# Design review: a nanobody against dihydroneopterin aldolase

The target is dihydroneopterin aldolase from Arenicella, an enzyme of folate biosynthesis. The site centres on a helix bearing both acidic and nonpolar side chains, the neighbouring C-terminal strand, and the short tail that follows it.

Target sequence: MDLIYLNGLELKCTIGVWDWEQAIQQTLHADVQVGTNTSLPAKTDDLADAVDYHKMTVRLQEVAKAQNYALLETLAEKIADCVLTEFATDYVKIKLDKGAAVKGVRHVGVIIERKSAHR

Starting nanobody: DVQLVESGGGLVQPGGSLRLSCAYSGSISSILFIDWYRQAPGKERELVAGIAHAAILDADSTNYADSVKGRFTISRDSAKNTVYLQMNSLKPEDTAVYYCNAKTRRDDYHYSYWGQGTQVTVSS

The predicted pose of the binder on its target:
Amino acid sequence: MDLIYLNGLELKCTIGVWDWEQAIQQTLHADVQVGTNTSLPAKTDDLADAVDYHKMTVRLQEVAKAQNYALLETLAEKIADCVLTEFATDYVKIKLDKGAAVKGVRHVGVIIERKSAHR
Amino acid sequence: DVQLVESGGGLVQPGGSLRLSCAYSGSISSILFIDWYRQAPGKERELVAGIAHAAILDADSTNYADSVKGRFTISRDSAKNTVYLQMNSLKPEDTAVYYCNAKTRRDDYHYSYWGQGTQVTVSS
Repeated sequence: MDLIYLNGLELKCTIGVWDWEQAIQQTLHADVQVGTNTSLPAKTDDLADAVDYHKMTVRLQEVAKAQNYALLETLAEKIADCVLTEFATDYVKIKLDKGAAVKGVRHVGVIIERKSAHR
Repeated sequence: DVQLVESGGGLVQPGGSLRLSCAYSGSISSILFIDWYRQAPGKERELVAGIAHAAILDADSTNYADSVKGRFTISRDSAKNTVYLQMNSLKPEDTAVYYCNAKTRRDDYHYSYWGQGTQVTVSS
């Protein structure tokens, strides 16, 4: 399985369990790995045959702004759903980094790995 | 498995209102979020609104497509296992089949379940 990736994607969102967090916008960083097969786009040299990482950047930033979140886990599930539903892939791995959101911890975050199953 | 049944569609004049219902059942504890989609003839299915329960905020978290913000409201009655879409100030471009969708997670897999749809027609 080949991967396309976005590293260090800035996501502006309202996120956290505290009232003060719900009153501000924070910037998170996401690393996103997307399952793909690069053989066709490598043959045709045509964007229509490849994962469109420009469109993905825009959509993930929109997902992050579209609602208020309490937990990193919830935002991660929403990002996974967006990738698996709107882009031609059955696999995504996501790391969300909230930075120094916890006293004594330089970086706190979540890593999830999700696959698409059809009905 | 999750089962979804939409109701409340119909014919309405521009500027009118409708409330759609989505009753869900089955393995409901696995539901991540419930969305309303719509599909007009000859167009791709598009997201309209979504809702998820944010237990720690003691509130539902909602999102809306730009085309319906301020006119549509999504809500949930957990006692009835039902999600509602209140549609106000309806326009002819809102004419579509409206579908309820539930996304679930089991292990590392996302699952998607669809209702049968309910027709909304906005016509002068």

All structures and outcomes here are computed predictions, and none has been tested experimentally. Residues are numbered sequentially along each chain, not by an antibody scheme. Each mutant is made from the running best nanobody and compared with it.

## CDR3 along the target strand

The first mutant combines D108G and Y109F in CDR3 and is predicted to bind much worse than the starting design. Before the change, the binder's Asp108 forms a salt bridge with target Arg114 and a backbone hydrogen bond with target Lys115, while the binder's Tyr109 lies against target Lys115 and Ala117. The mutant cannot be placed reliably on the target. Glycine removes a charge and loosens the backbone, and phenylalanine lacks the hydroxyl, so either change could contribute.

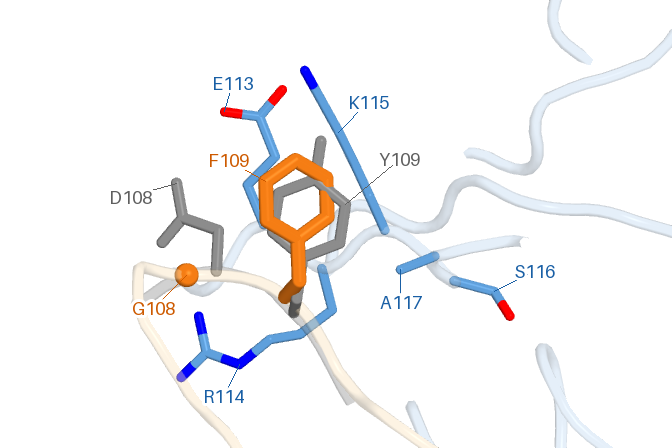
D108G and Y109F beside target Arg114, Lys115 and Ala117, with old side chains gray, new ones orange and target residues blue. Only one of the repeated predictions is pictured each time, with dashes for its possible hydrogen bonds; the discussion ignores those that don't recur across predictions.

With D108L, Y111R and Y113H, predicted affinity is much lower. In the starting binder, Tyr111 rests on target Ala117 and Tyr113 only grazes target Arg119. No dependable complex emerges for the mutant. Leucine cannot keep the salt bridge to target Arg114, and arginine brings positive charge toward an already basic stretch, but these possible costs cannot be separated.

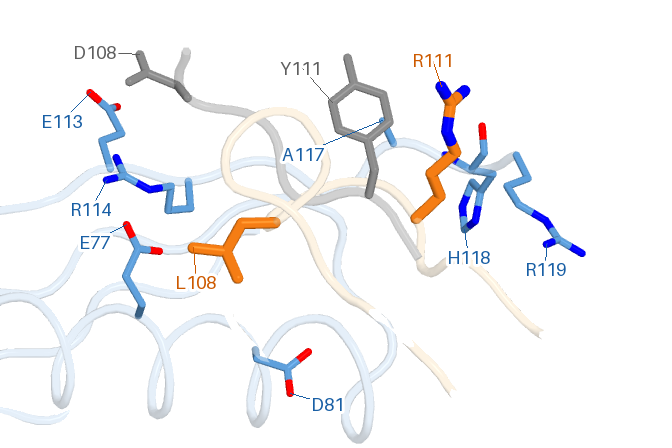
D108L and Y111R, overlaid on the earlier pose, near target Arg114, Ala117 and Arg119.

## The helix face and its borders

Pairing F33T in CDR1 with L57F in CDR2 is predicted to weaken binding greatly. The binder's Phe33 covers Lys78 and Asp81 on the target helix, and its Leu57 touches target Gln22 and Ala70. The mutant's position is uncertain. Threonine may be too small to replace the ring, or the larger side chain at 57 may fit poorly.

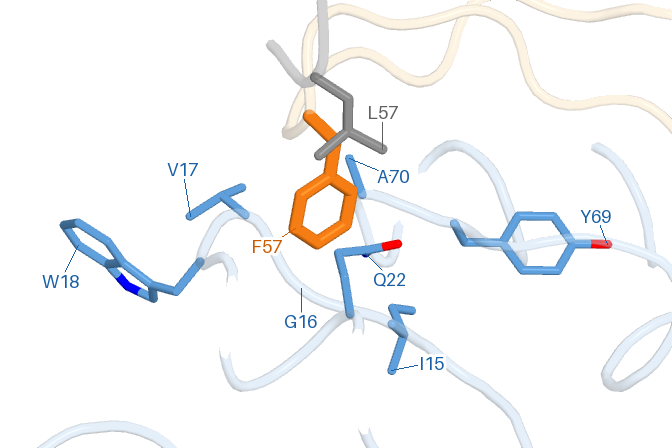
L57F, overlaid on the earlier pose, with target Val17, Gln22 and Ala70.

R105I, alone in CDR3, is predicted to bind better and becomes the running best. The binder's Arg105 makes a salt bridge with target Glu77 but also presses against the like-charged target Arg114. Isoleucine gives up the bridge and keeps the Arg114 contact, so relief of repulsion is a plausible benefit. New contacts elsewhere may help too: the binder's Asp1 and Glu44 form salt bridges with target Arg119 and Lys55 respectively, and its Tyr37 meets target Thr85.

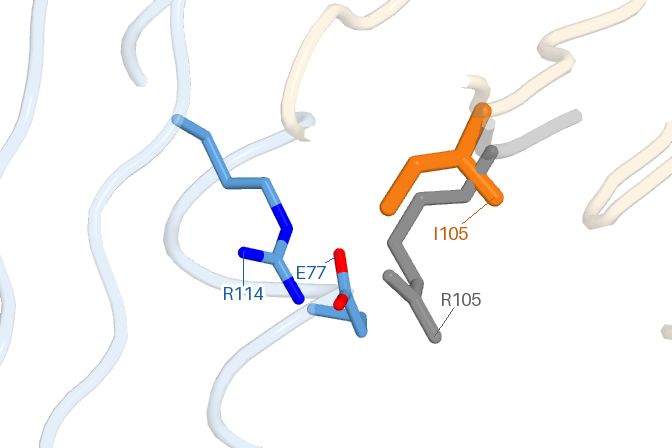
R105I with target Glu77 and Arg114.

The next mutant carries the reversal I105R together with D108N and H110L, and its predicted affinity is higher. The binder's Arg105 regains both the bridge to target Glu77 and the nearby like charge. Its Asn108 keeps the backbone bond to target Lys115 without the salt bridge to Arg114. At binder position 110, leucine loses histidine's hydrogen bond to target Glu77 and contact with Asp81, but stays against target Ala80, Leu84 and Arg114.

Leucine plausibly suits that largely nonpolar patch, although its effect is not isolated. The result also suggests that arginine at 105 is acceptable in this setting. All three changes are carried forward.

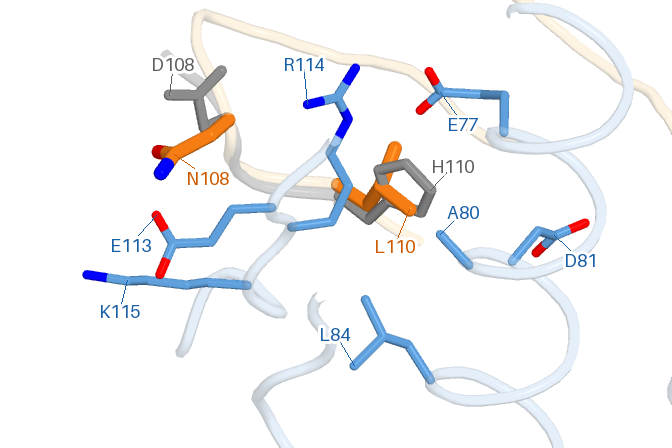
H110L and D108N with target Ala80, Leu84, Arg114 and Lys115.

## The strand, the tail and the adjoining helix

N108W is predicted to weaken binding, and the running best keeps asparagine. Both residues make the same backbone hydrogen bond to target Lys115, so the contacts do not explain the difference.

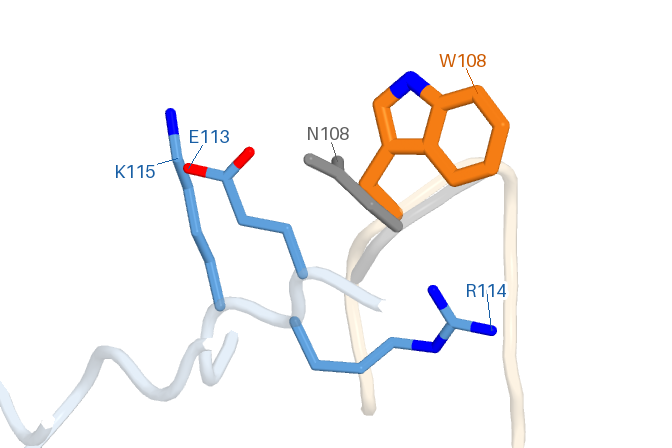
N108W beside target Glu113, Arg114 and Lys115.

Together, L32F in CDR1 and Y111D in CDR3 are predicted to strengthen binding, and both enter the running best. The binder's Phe32 contacts target Glu77, as leucine does. Where its Tyr111 simply rests on target Ala117, Asp111 touches target Ala117 and His118 and hydrogen bonds to the backbone of both. A small carboxylate is a good partner for backbone amides and may secure the tail, though Phe32 could share the credit.

The surroundings adjust as well. The binder's Leu110 trades a backbone bond with target Ala117 for one to Ser116, and its Tyr109 also reaches target Ser116. Its Tyr37 gains a hydrogen bond to target Glu86, and its Arg105 no longer presses on target Arg114.

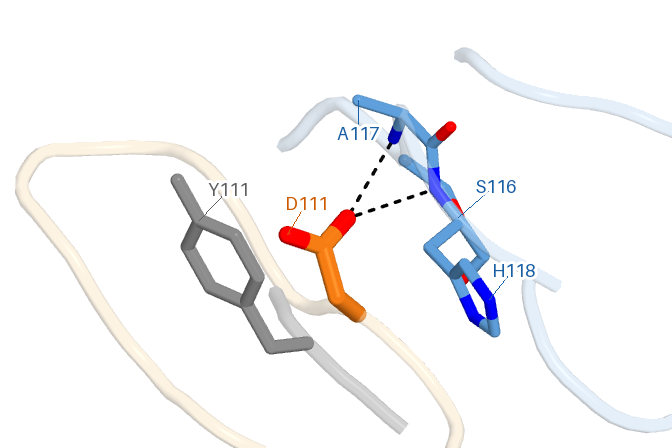
Y111D with target Ser116, Ala117 and His118.

A mutant with F32I and L110H is predicted to bind far worse. In the running best, Phe32 lies on target Glu77 and Leu110 on target Ala80, Leu84 and Arg114, but the mutant gives no trustworthy arrangement to compare. Histidine occupies this patch in the starting design, so it can fit there. It may suit the adjusted interface less well, or the loss of the ring at 32 may matter.

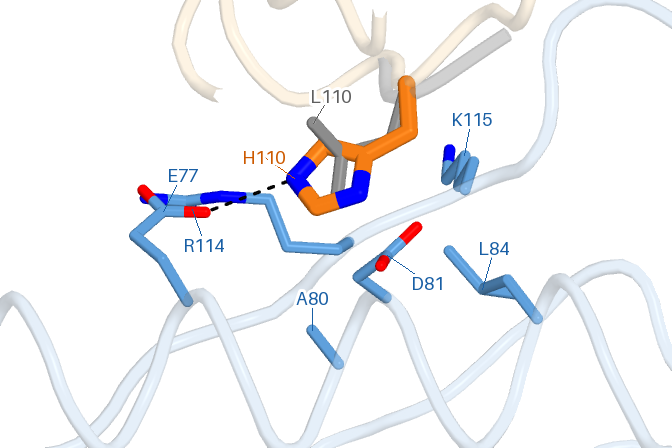
L110H among target Glu77, Ala80, Leu84 and Arg114.

Predicted affinity is much lower with F33M, L57R and S112A. The binder's Phe33 spans target Glu77, Lys78 and Asp81, whereas methionine reaches only Lys78. Its Ser112 hydrogen bonds with target His118 and touches Arg119, whereas alanine merely brushes target Thr85. Neither residue at binder position 57 makes a lasting contact. The binder's Trp114 also loses its bond to the target Arg119 backbone, suggesting a looser hold on both helix and tail.

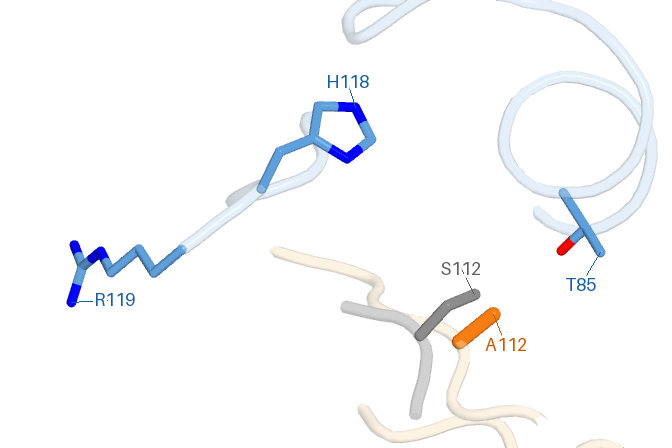
S112A with target Thr85, His118 and Arg119.

Y109A with the reversal D111Y is predicted to weaken binding sharply. The binder's Tyr109 lies along target Lys115, Ser116 and Ala117, a stretch that alanine hardly reaches. Tyrosine at 111 keeps contact with target Ala117 but lacks aspartate's hydrogen bonds. The binder's Ser112 loses its backbone pairing with target His118, and its Leu110 leaves target Ala80. Both changes probably erode the fit of CDR3.

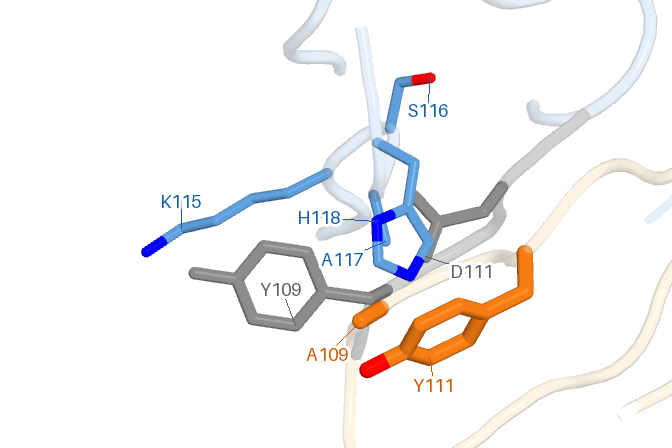
D111Y and Y109A along target Lys115 to His118.

The combination of L57I, R105L and D111Y is predicted to bind much worse. Binder position 57 still has no stable partner. Leucine at 105 exchanges the salt bridge to target Glu77 for contact with target Arg114, much as isoleucine does in the favourable R105I mutant. Tyrosine at 111 again lacks the bonds to the tail, and the binder's Ser112 again loses its backbone pairing. This recurrence points to the value of the binder's Asp111, although no mutant changes it alone.

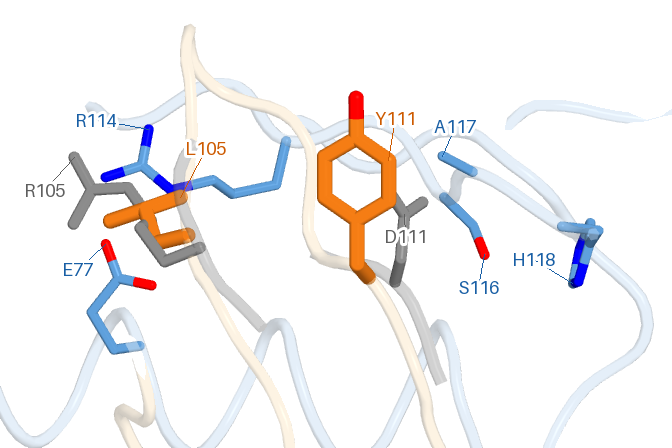
D111Y and R105L with target Glu77, Arg114, Ala117 and His118.

For L57I with L110G, predicted affinity is far lower. The nanobody adopts a different pose, in which its Ile57 touches target Asp90 and its Gly110 has no persistent contact. Glycine removes the side chain that sits between target Ala80, Leu84 and Arg114, and adds flexibility where the backbone bonds to the strand. The shift is consistent with the binder's Leu110 acting as an anchor.

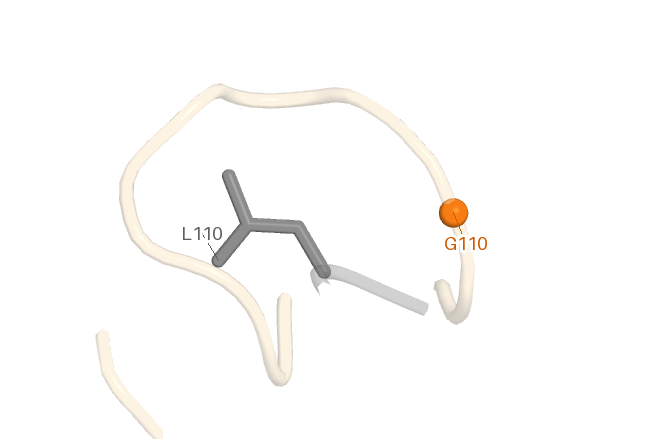
L110G, with the earlier binder overlaid on the new pose and no target residue near enough to draw.

## Positions across the CDR loops

D35T in CDR1 and Y109N in CDR3 are predicted to weaken binding greatly. The binder's Asp35 sits near the like-charged target Asp81, so a neutral replacement might be expected to help. However, asparagine at 109 removes the ring that covers target Lys115 to Ala117, and the mutant has no reliable placement. Any benefit at 35 may be masked.

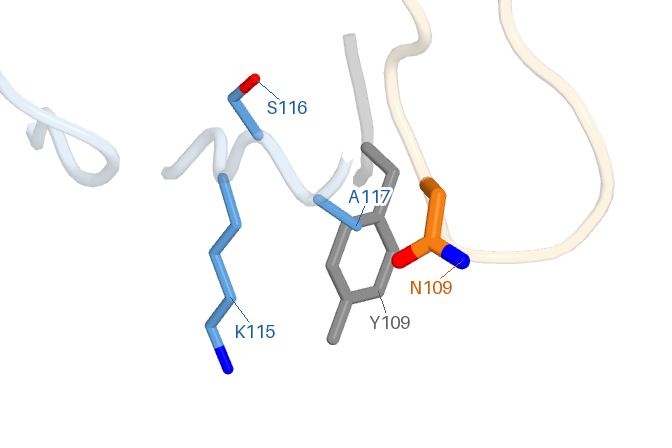
Y109N, overlaid on the earlier pose, with target Lys115, Ser116 and Ala117.

With F33D, D35H and Y109Q, the nanobody is predicted to bind far worse. The modelled complex is too uncertain to show new contacts. The changes remove aromatic rings facing both the helix and the strand, and aspartate at 33 would put a negative charge beside target Glu77 and Asp81. These costs could outweigh any relief from histidine at 35.

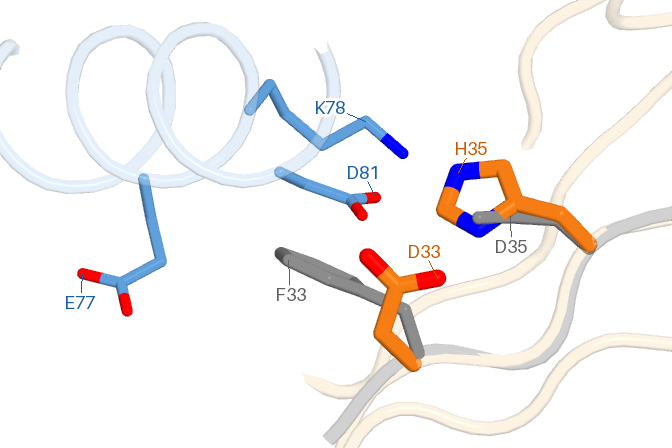
F33D and D35H, overlaid on the earlier pose, with target Glu77, Lys78 and Asp81.

D58G in CDR2 leaves predicted affinity about the same and is not carried forward. Neither aspartate nor glycine engages the target consistently, which fits a position outside the working interface.

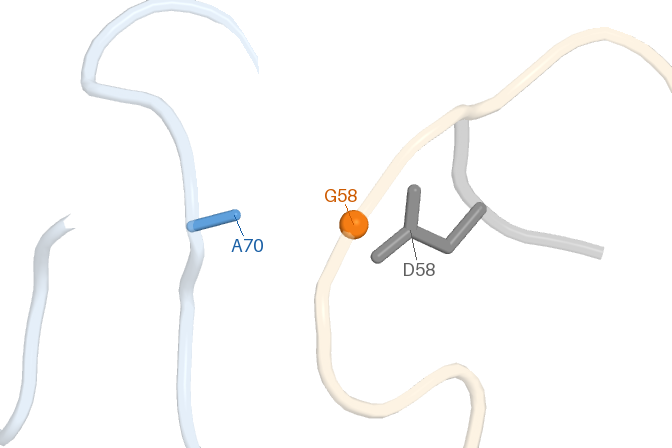
D58G with target Ala70.

Y109R on its own gives a much lower predicted affinity. The tyrosine's contacts with target Lys115, Ser116 and Ala117 give way to a complex that cannot be modelled with confidence. Here the loss belongs to one position. The flat ring probably supplies packing that a flexible arginine cannot, and a positive charge near target Lys115 may add to the cost.

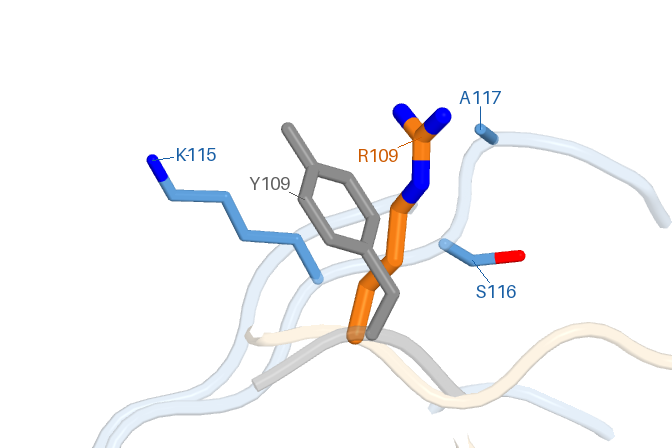
Y109R, overlaid on the earlier pose, beside target Lys115, Ser116 and Ala117.

## The whole interface

The best design overall is the mutant that introduces L32F and Y111D. It differs from the start by L32F, D108N, H110L and Y111D, is predicted to bind much better, and has a confidently modelled interface.

Final nanobody: DVQLVESGGGLVQPGGSLRLSCAYSGSISSIFFIDWYRQAPGKERELVAGIAHAAILDADSTNYADSVKGRFTISRDSAKNTVYLQMNSLKPEDTAVYYCNAKTRRDNYLDSYWGQGTQVTVSS

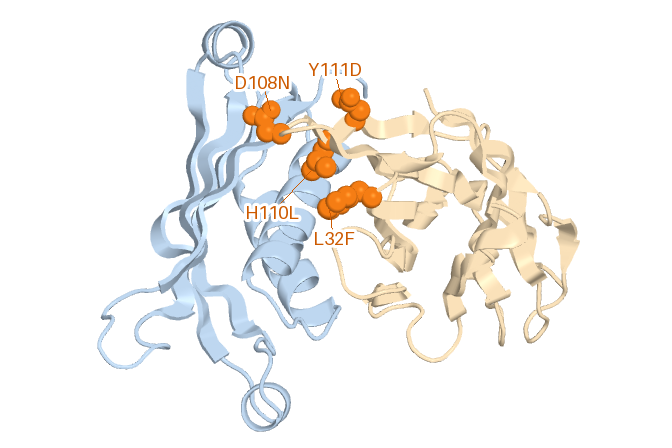
The final complex, with the target pale blue, the binder pale orange and side chains that differ from the start as orange spheres.

The predictions favour a CDR3 that runs along the target's last strand and tail, held by backbone hydrogen bonds from target Lys115 to His118. On the binder, they favour asparagine over tryptophan at 108, tyrosine at 109, and an aliphatic leucine at 110 facing target Ala80 and Leu84. Small polar residues, aspartate at 111 and serine at 112, suit the tail. The preferences at 108 and 109 have support from single changes, while the others are inferred from combinations.

Against the helix, the favoured binder has aromatic rings at 32 and 33, with its Lys103 and Arg105 pairing with target Asp81 and Glu77 respectively. Isoleucine also serves at 105 in the starting background. The binder's framework adds contacts that no mutant tests directly: Tyr37 with target Thr85 and Glu86, Glu44 with target Lys55, and Asn63 with target Gln67. Binder positions 57 and 58 appear to contribute little in the final pose.

The predictions disfavour designs that replace the binder's Tyr109, remove the ring at 33, put glycine at 108 or 110, or give up the hydrogen bonds to the target's tail.